# Side-chain swaps in a minibinder against a Listeria RsbRD domain

The target was the RsbT co-antagonist protein RsbRD N-terminal domain-containing protein from Listeria.

Target sequence: MKQIINYLESHIEPLIDYWLSTYYVKSDEYELRKNVDGFLDAQRKETLALFLTAFENIRKGACAVPVFEEIGEDRRDMNTSFKDVYTNYHAVYTAAIEFVDVQIQTGKADFSLEDYSKFILFFRKLELNSGRHLFEGFLKRQDSSY

Starting binder: DEKLKTLEEFVEVLSEIYNVDIKIIEDDIPNPTLEVTPKDKSSLFYGKVNISKLMEEFFEIILH

Modelled complex:
Amino acid sequence: MKQIINYLESHIEPLIDYWLSTYYVKSDEYELRKNVDGFLDAQRKETLALFLTAFENIRKGACAVPVFEEIGEDRRDMNTSFKDVYTNYHAVYTAAIEFVDVQIQTGKADFSLEDYSKFILFFRKLELNSGRHLFEGFLKRQDSSY
Amino acid sequence: DEKLKTLEEFVEVLSEIYNVDIKIIEDDIPNPTLEVTPKDKSSLFYGKVNISKLMEEFFEIILH
Repeated sequence: MKQIINYLESHIEPLIDYWLSTYYVKSDEYELRKNVDGFLDAQRKETLALFLTAFENIRKGACAVPVFEEIGEDRRDMNTSFKDVYTNYHAVYTAAIEFVDVQIQTGKADFSLEDYSKFILFFRKLELNSGRHLFEGFLKRQDSSY
Repeated sequence: DEKLKTLEEFVEVLSEIYNVDIKIIEDDIPNPTLEVTPKDKSSLFYGKVNISKLMEEFFEIILH
């Protein structure tokens, strides 16, 4: 799995491009904000930082990305539905999984089926933990009477 | 009321994404108790793993 994480980090820009073209441009958030100056660049930067934070935590042996609590608070402040936020970040994790598959199928990367299967499992665990932190963030804002 | 709406949205999105039936056993927010049942054997495959066992495990962790 460490080799796959290193590969994703060294190919972070193509990974971000894949997520953007495959998933993000189809989202409700993109449709609402695509004409806002600088919005797309800000979203690319946010997703890049999210991936790099996740890779760092994975190298430390963590199956968690606690920053999702802060993301949940921010999205609640923006009055974005929990369903929309979760769906967007589910797509981020799915994009990473699919990107690795494409790299294997096109011969750009050579990872065993066992390593890829472990990577999928770990990323889905990470996704679920991110969802929990998102949920906690949404609840925290409701408690603060914001 | 708003917390229950957020919990219902959480359950809805998980049900759609992972193709599962989710029953709210206790809505003791922020620590609700959920029961997750796969709709079919293929509904939770992400590549080559059966995620239904993973979700059961992580629901206990996530909603703890």

All structures and outcomes came from computational prediction, and none was confirmed by experiment.

## Round 1: p.Leu14Ile + p.Ile61Asp + p.Ile62Trp

With these three swaps, the binder was predicted to grip the target about as well as the starting design, which remained the working design. Binder Leu14, in the first helix, had rested against target Tyr86. In the second helix, binder Ile62 had met target Leu128, while binder Ile61 had no steady partner. The variant could not be placed reliably, leaving the tie unexplained.

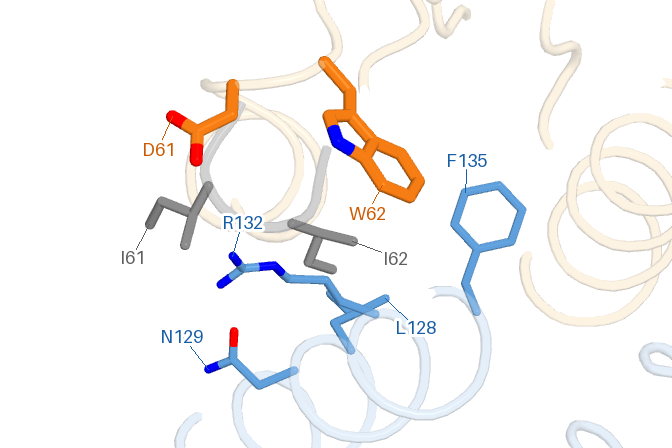
p.Ile62Trp and p.Ile61Asp, laid onto the earlier pose near target Leu128, Asn129, Arg132 and Phe135, with old side chains gray, new ones orange and target residues blue. In every panel, a dashed line is a polar contact in that particular model; the discussion ignores those that don't recur across predictions.

## Round 2: p.Thr6Val + p.Glu9Tyr + p.Tyr18Glu + p.Phe58Leu

Between this variant and the working design, the predicted binding advantage lay with the working design. Binder Thr6 had hydrogen-bonded to target Gln142, binder Glu9 to the target's Phe82 backbone, and binder Tyr18 to target Tyr86 and Glu127. Binder Phe58 had leaned on target Lys125, Leu128 and Asn129. The new pose was uncertain, but valine lacks threonine's hydroxyl, and a glutamate at binder position 18 might repel target Glu127.

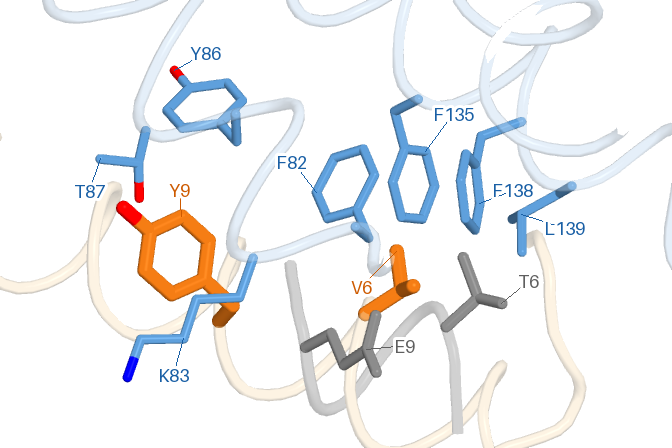
p.Thr6Val and p.Glu9Tyr, with target Phe82, Lys83, Tyr86 and Phe135.

## Round 3: p.Met55Leu

The binder carrying p.Met55Leu outperformed the working design in predicted binding and replaced it. This loop residue lay against target Leu128 both before and after. Elsewhere, binder Phe10 reached target Tyr86, while binder Asn31 and the binder's Pro30 backbone gained hydrogen bonds to target Arg132. Leucine, branched and less flexible than methionine, may have seated the loop better on this hydrophobic spot.

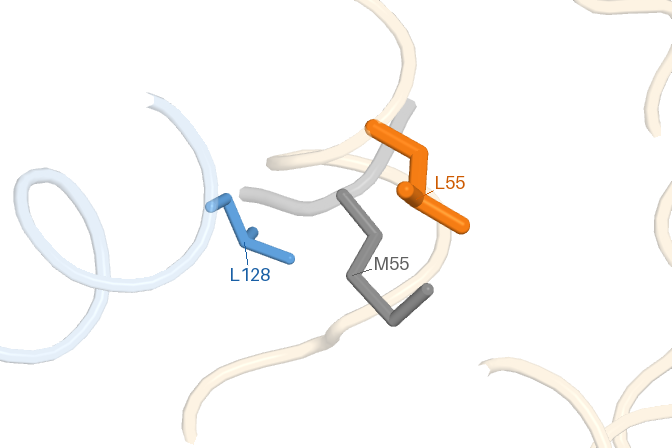
p.Met55Leu beside target Leu128.

## Round 4: p.Ile62Leu

Swapping in p.Ile62Leu left a binder predicted to be weaker, and the swap was dropped. Binder Ile62 had no consistent target contact in the working design, and the variant's placement was unreliable. Contacts therefore did not account for the cost of this small change in branching.

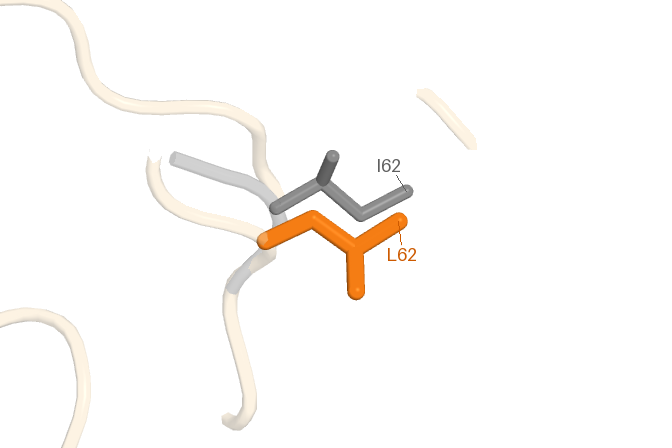
p.Ile62Leu, with no target residue near enough to draw.

## Round 5: p.Leu7Ser + p.Phe10His + p.Glu57Gly

With these swaps, the modelled grip was far worse than the working design's. Binder Leu7 had touched target Phe135, and binder Phe10 had nestled among target Phe82, Tyr86, Gly131, Arg132 and Phe135. Binder Glu57 had formed a salt bridge with target Lys125. No dependable pose emerged. Polar serine and histidine probably suited the aromatic patch poorly, although the loss of the glutamate could also have contributed.

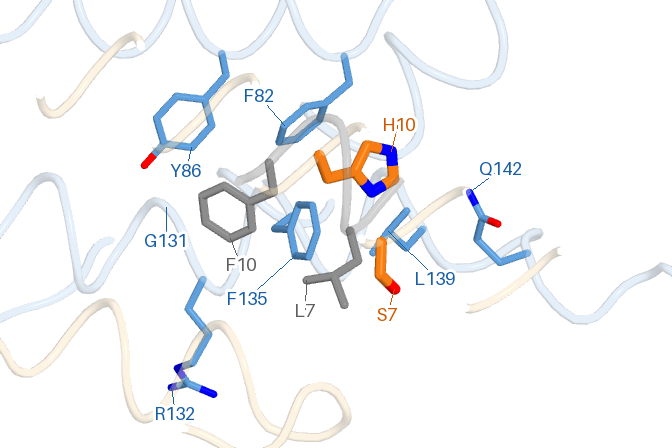
p.Phe10His and p.Leu7Ser, with target Phe82, Tyr86, Arg132 and Phe135.

## Round 6: p.Glu9Gln + p.Leu44Ile + p.Ile51Ala

Against this variant, the working design held a large advantage in predicted binding. Binder Glu9 had hydrogen-bonded to the target backbone at Phe82 and Lys83, and neutral glutamine would be expected to accept such bonds more weakly. In the binder's loops, Leu44 had no steady partner and Ile51 only grazed target Leu128. With the new pose unresolved, no single swap could be blamed.

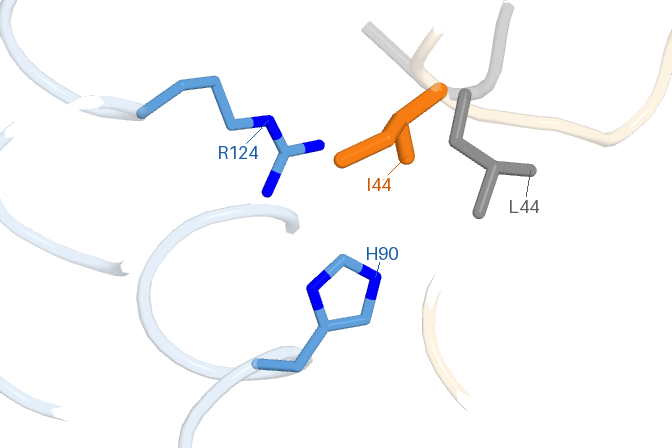
p.Leu44Ile near target His90 and Arg124.

## Round 7: p.Glu9Gln + p.Glu12Asp + p.Pro30Ser

The binder carrying these swaps fell short of the working design in computed binding and had no trustworthy pose. Binder Glu9 again lost its charge. Binder Glu12 had formed a salt bridge with target Lys83, which the shorter aspartate might struggle to reach. Binder Pro30 had bonded to target Arg132 through its backbone, and serine may have loosened that loop.

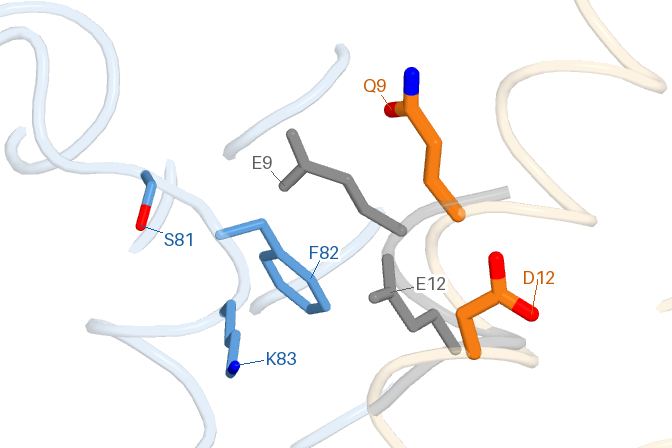
p.Glu9Gln and p.Glu12Asp, with target Ser81, Phe82 and Lys83.

## Round 8: p.Glu9Asp + p.Tyr18Asp + p.Ile29Leu

These swaps left the binder weaker in prediction, and it was set aside. Aspartate kept the charge of binder Glu9 but shortened its reach toward the target backbone. At binder position 18, an acid replaced a ring that had lain against target Glu127 and Leu128. Binder Ile29 had contacted target Leu139. Poor reach and charge repulsion were plausible causes, but the variant's pose was too uncertain to tell.

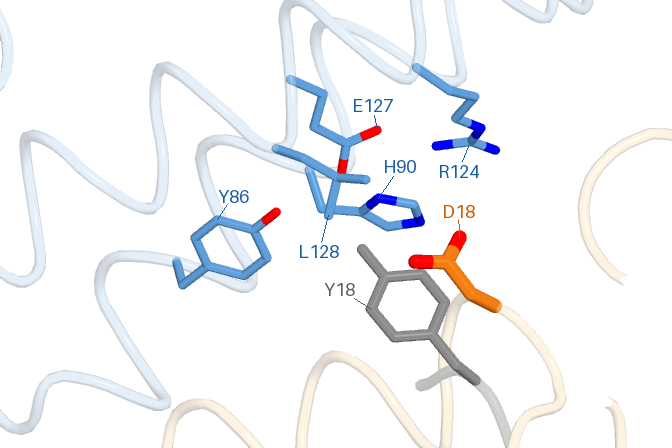
p.Tyr18Asp, with target Tyr86, Arg124, Glu127 and Leu128.

## Round 9: p.Leu7Tyr + p.Phe10Trp + p.Leu14Ser + p.Tyr18Arg

With these first-helix swaps, the binder was predicted to hold the target far less well, and it could not be positioned with confidence. Larger rings at binder positions 7 and 10 may have crowded target Phe135, which both original residues had touched. Serine also replaced the binder leucine that had brushed target Tyr86 and Leu128, and arginine replaced the hydrogen-bonding binder Tyr18.

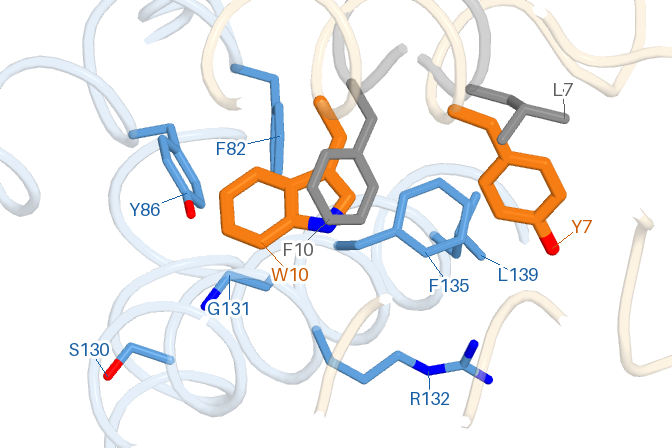
p.Phe10Trp and p.Leu7Tyr, laid onto the earlier pose near target Phe82, Tyr86, Arg132 and Phe135.

## Round 10: p.Glu9Thr + p.Leu14Phe + p.Tyr46Asn + p.Phe58Thr

The predicted binding comparison strongly favored the working design over this variant. Binder Tyr46 had contacted target Ile97 and hydrogen-bonded to target Asp101, while binder Phe58 had covered target Leu128 and Asn129. Small polar replacements probably gave up buried surface. Binder position 9 also lost its carboxylate and position 14 gained bulk, and no reliable pose was available to separate these effects.

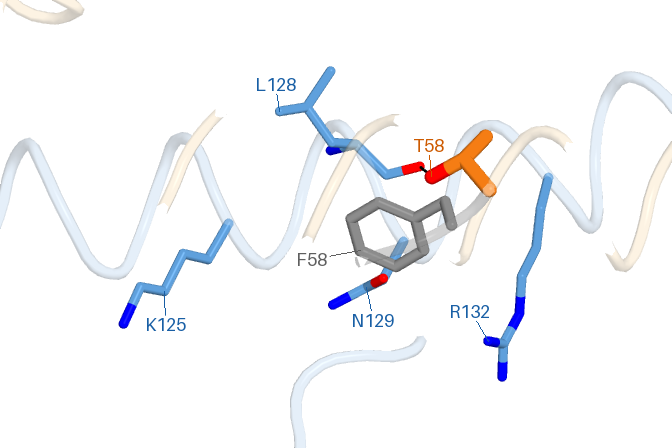
p.Phe58Thr, with target Lys125, Leu128, Asn129 and Arg132.

## Round 11: p.Lys3Arg + p.Leu44Lys + p.Phe59Pro

The binder carrying these swaps surpassed the working design in predicted binding and took its place. Like the lysine before it, binder Arg3 touched target Leu139, but it traded a contact with target Gln142 for a salt bridge to target Asp143. Binder position 44 still had no steady partner. Binder Phe59 had rested on target Arg132, whereas the proline only skimmed target Leu121.

The pose shifted, bringing binder Leu14, Pro30 and Ser52 against target Leu128, Glu136 and Arg132, respectively. Binder Tyr18 lost its hydrogen bonds, which suggested that they were dispensable. Proline may have reset the second helix, but no swap was tested alone.

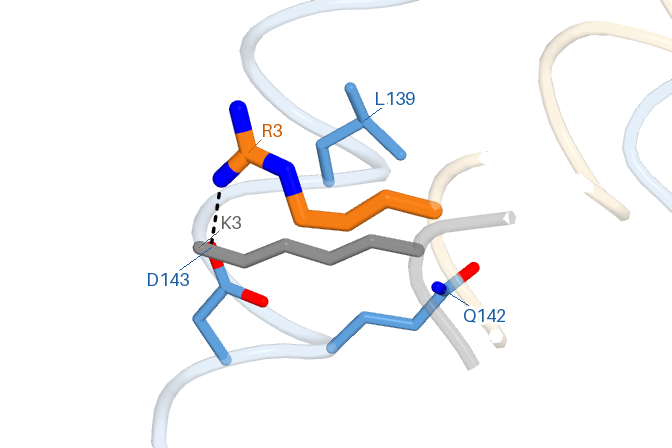
p.Lys3Arg, with target Leu139, Gln142 and Asp143.

## Round 12: p.Thr6Lys + p.Phe10Val + p.Ser52Glu + p.Leu54Tyr

Introducing these swaps left a far weaker predicted binder with no settled pose. Binder Thr6 had fitted among target Phe82, Phe135, Phe138 and Leu139, an unlikely home for a charged lysine. Valine probably underfilled the neighboring aromatic site of binder Phe10. The binder's loop residues Ser52 and Leu54, which had met target Arg132 and Leu128, respectively, both became larger.

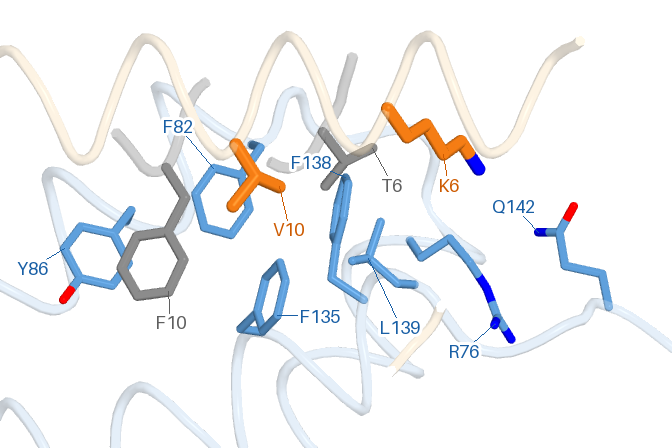
p.Thr6Lys and p.Phe10Val, with target Phe82, Tyr86, Phe135 and Phe138.

## Round 13: p.Thr6Phe + p.Pro30Arg + p.Ser52Glu + p.Ile62Trp

With these swaps, the computed grip was much poorer and the pose doubtful. Phenylalanine may have overfilled the site of binder Thr6, and it could not hydrogen-bond to target Gln142. Binder Arg30 and Glu52 offered charges complementary to target Glu136 and Arg132, yet did not rescue the combination. Binder Ile62 had by now settled against target Leu121 and Arg124, where tryptophan might have been too bulky.

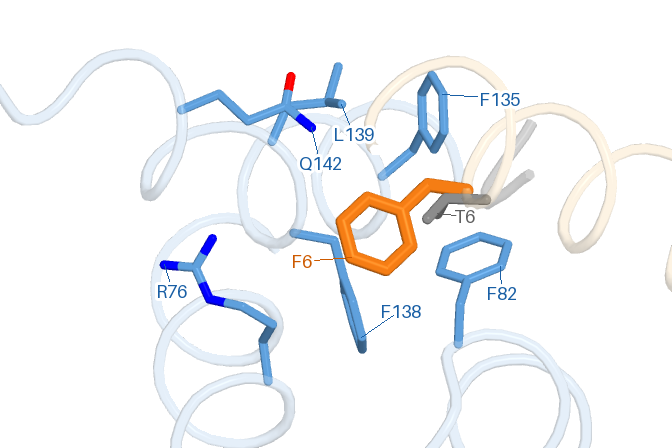
p.Thr6Phe, with target Phe82, Phe135, Phe138 and Gln142.

## Round 14: p.Arg3Lys + p.Ser43Lys + p.Glu57Lys + p.His64Gln

Between this variant and the working design, the predicted binding advantage went to the variant, which was carried forward. Binder Lys3 kept the contact with target Leu139 but not the salt bridge to target Asp143, so that bridge appeared unnecessary. The other swapped positions had no steady partners before or after.

Elsewhere, binder Phe10 reached target Leu128, binder Ile62 and Leu63 reached target Ile120, and binder Glu2 let go of target Gln142. Fuller hydrophobic packing may have explained the gain, although the swap responsible was unclear.

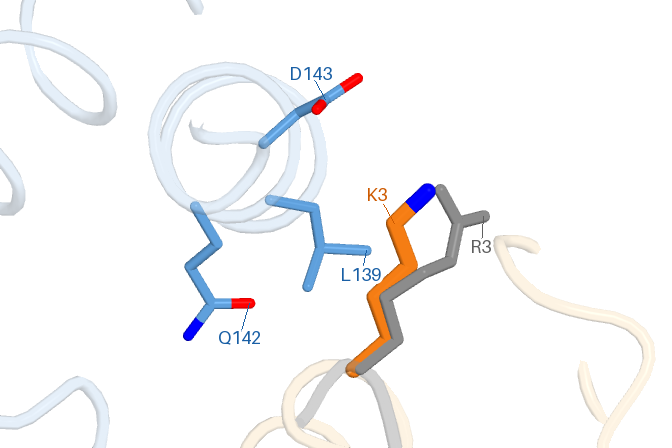
p.Arg3Lys, with target Leu139, Gln142 and Asp143.

## Round 15: p.Val20Leu + p.Asn50Pro + p.Ile62Leu

The binder carrying these swaps trailed the working design in predicted binding. Binder Ile62 had spanned target Ile120, Leu121, Arg124 and Lys125, whereas leucine met target Leu128 instead. The binder's strand positions 20 and 50 made no steady target contact in either form. Even so, binder Phe10 lost target Leu128 and Arg132, and binder Leu14 lost target Leu128, suggesting a wider disturbance.

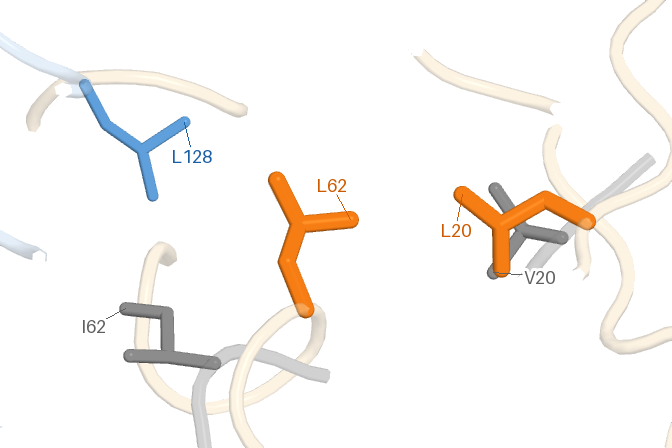
p.Ile62Leu and p.Val20Leu near target Leu128, with the old binder laid onto the new pose.

## Round 16: p.Asn50Pro

Swapping in p.Asn50Pro alone left the binder far weaker in prediction, a larger loss than in round 15. Neither residue steadily touched the target, yet the same contacts of binder Phe10 and Leu14 disappeared. New contacts from binder Tyr18 and Phe58 to target Leu128, and from binder Ile29 to target Leu139, did not compensate. Proline restricts the backbone and lacks an amide hydrogen, so it may have distorted the strand.

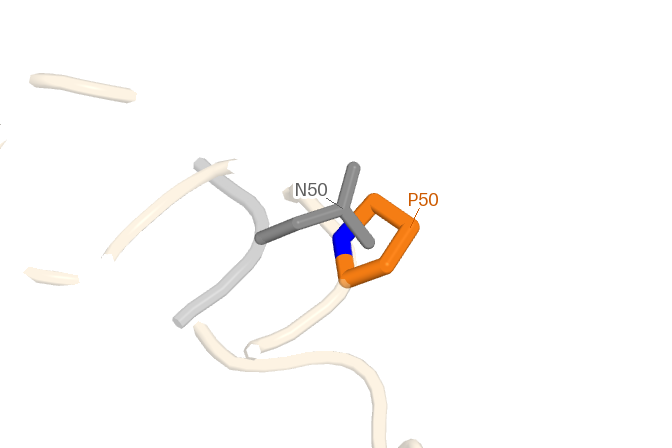
p.Asn50Pro, with no target residue within drawing range.

## Round 17: p.Ser15Ala + p.Asn50Pro + p.Ile51Leu

With these swaps, the predicted grip was far below the working design's. Binder positions 15 and 50 stayed clear of the target. Binder Ile51 had grazed target Leu128 and Arg132, while the leucine settled on target Phe135. Binder Phe10 and Leu14 shed the same contacts as in round 16, pointing to the proline as the likely cause.

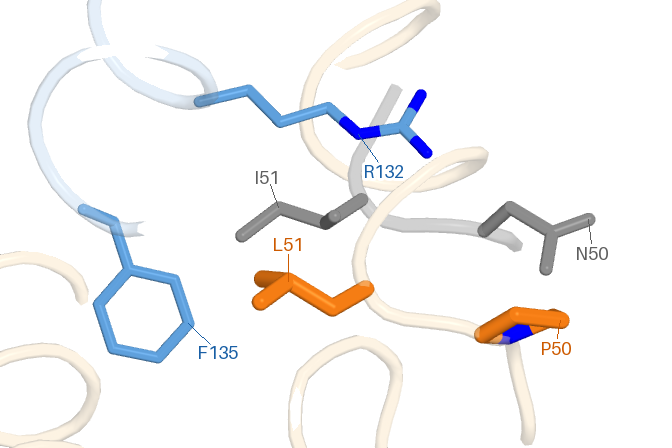
p.Ile51Leu and p.Asn50Pro, with target Arg132 and Phe135.

## Round 18: p.Val20Leu

Against p.Val20Leu, the working design kept the advantage in predicted binding. Neither side chain made steady contact with the target, so the interface offered no explanation. Valine's branching close to the backbone generally suits a strand, and leucine may have supported the binder's fold less well.

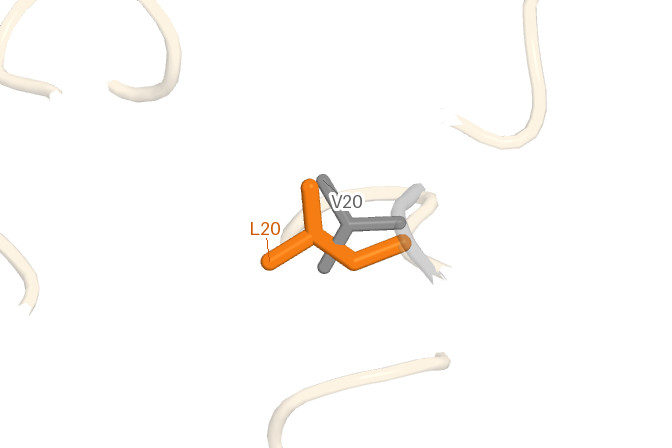
p.Val20Leu, with no target residue close enough to appear.

## The resulting design

The round 14 variant was the best overall, with a confidently modelled interface and far better predicted binding than the starting design. Its net changes were p.Ser43Lys + p.Leu44Lys + p.Met55Leu + p.Glu57Lys + p.Phe59Pro + p.His64Gln.

Final binder: DEKLKTLEEFVEVLSEIYNVDIKIIEDDIPNPTLEVTPKDKSKKFYGKVNISKLLEKFPEIILQ

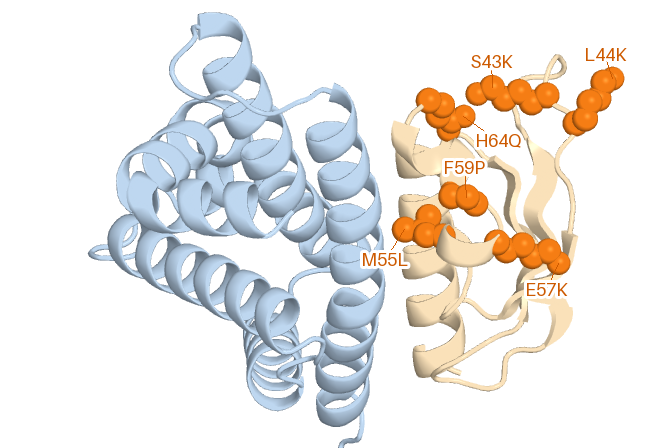
The whole final complex, with the target pale blue, the binder pale orange and side chains that differ from the start as orange spheres.

## What the target wants from a binder

The predictions favored a helix laid across target Phe82, Tyr86 and Phe135. It needed a phenylalanine-sized ring at binder position 10, aliphatic side chains at 7, 13, 14 and 17, and a small threonine at 6 bonding to target Gln142. Along one edge, binder Glu9 bonded to the target backbone, and binder Glu12 and Glu16 paired with target Lys83. These preferences rested on modelled contacts and combined swaps, not on isolated tests.

A second hydrophobic patch, around target Ile120, Leu121 and Leu128, was covered by binder Leu54, Leu55, Ile62 and Leu63. Single swaps favored leucine over methionine at binder position 55, and isoleucine over leucine at 62.

The predictions argued against polar or resized side chains at binder position 10, bulk or charge at 6, and shortened or neutralized acids at 9 and 12. They also disfavored proline at binder position 50 and leucine at 20, even though neither steadily touched the target.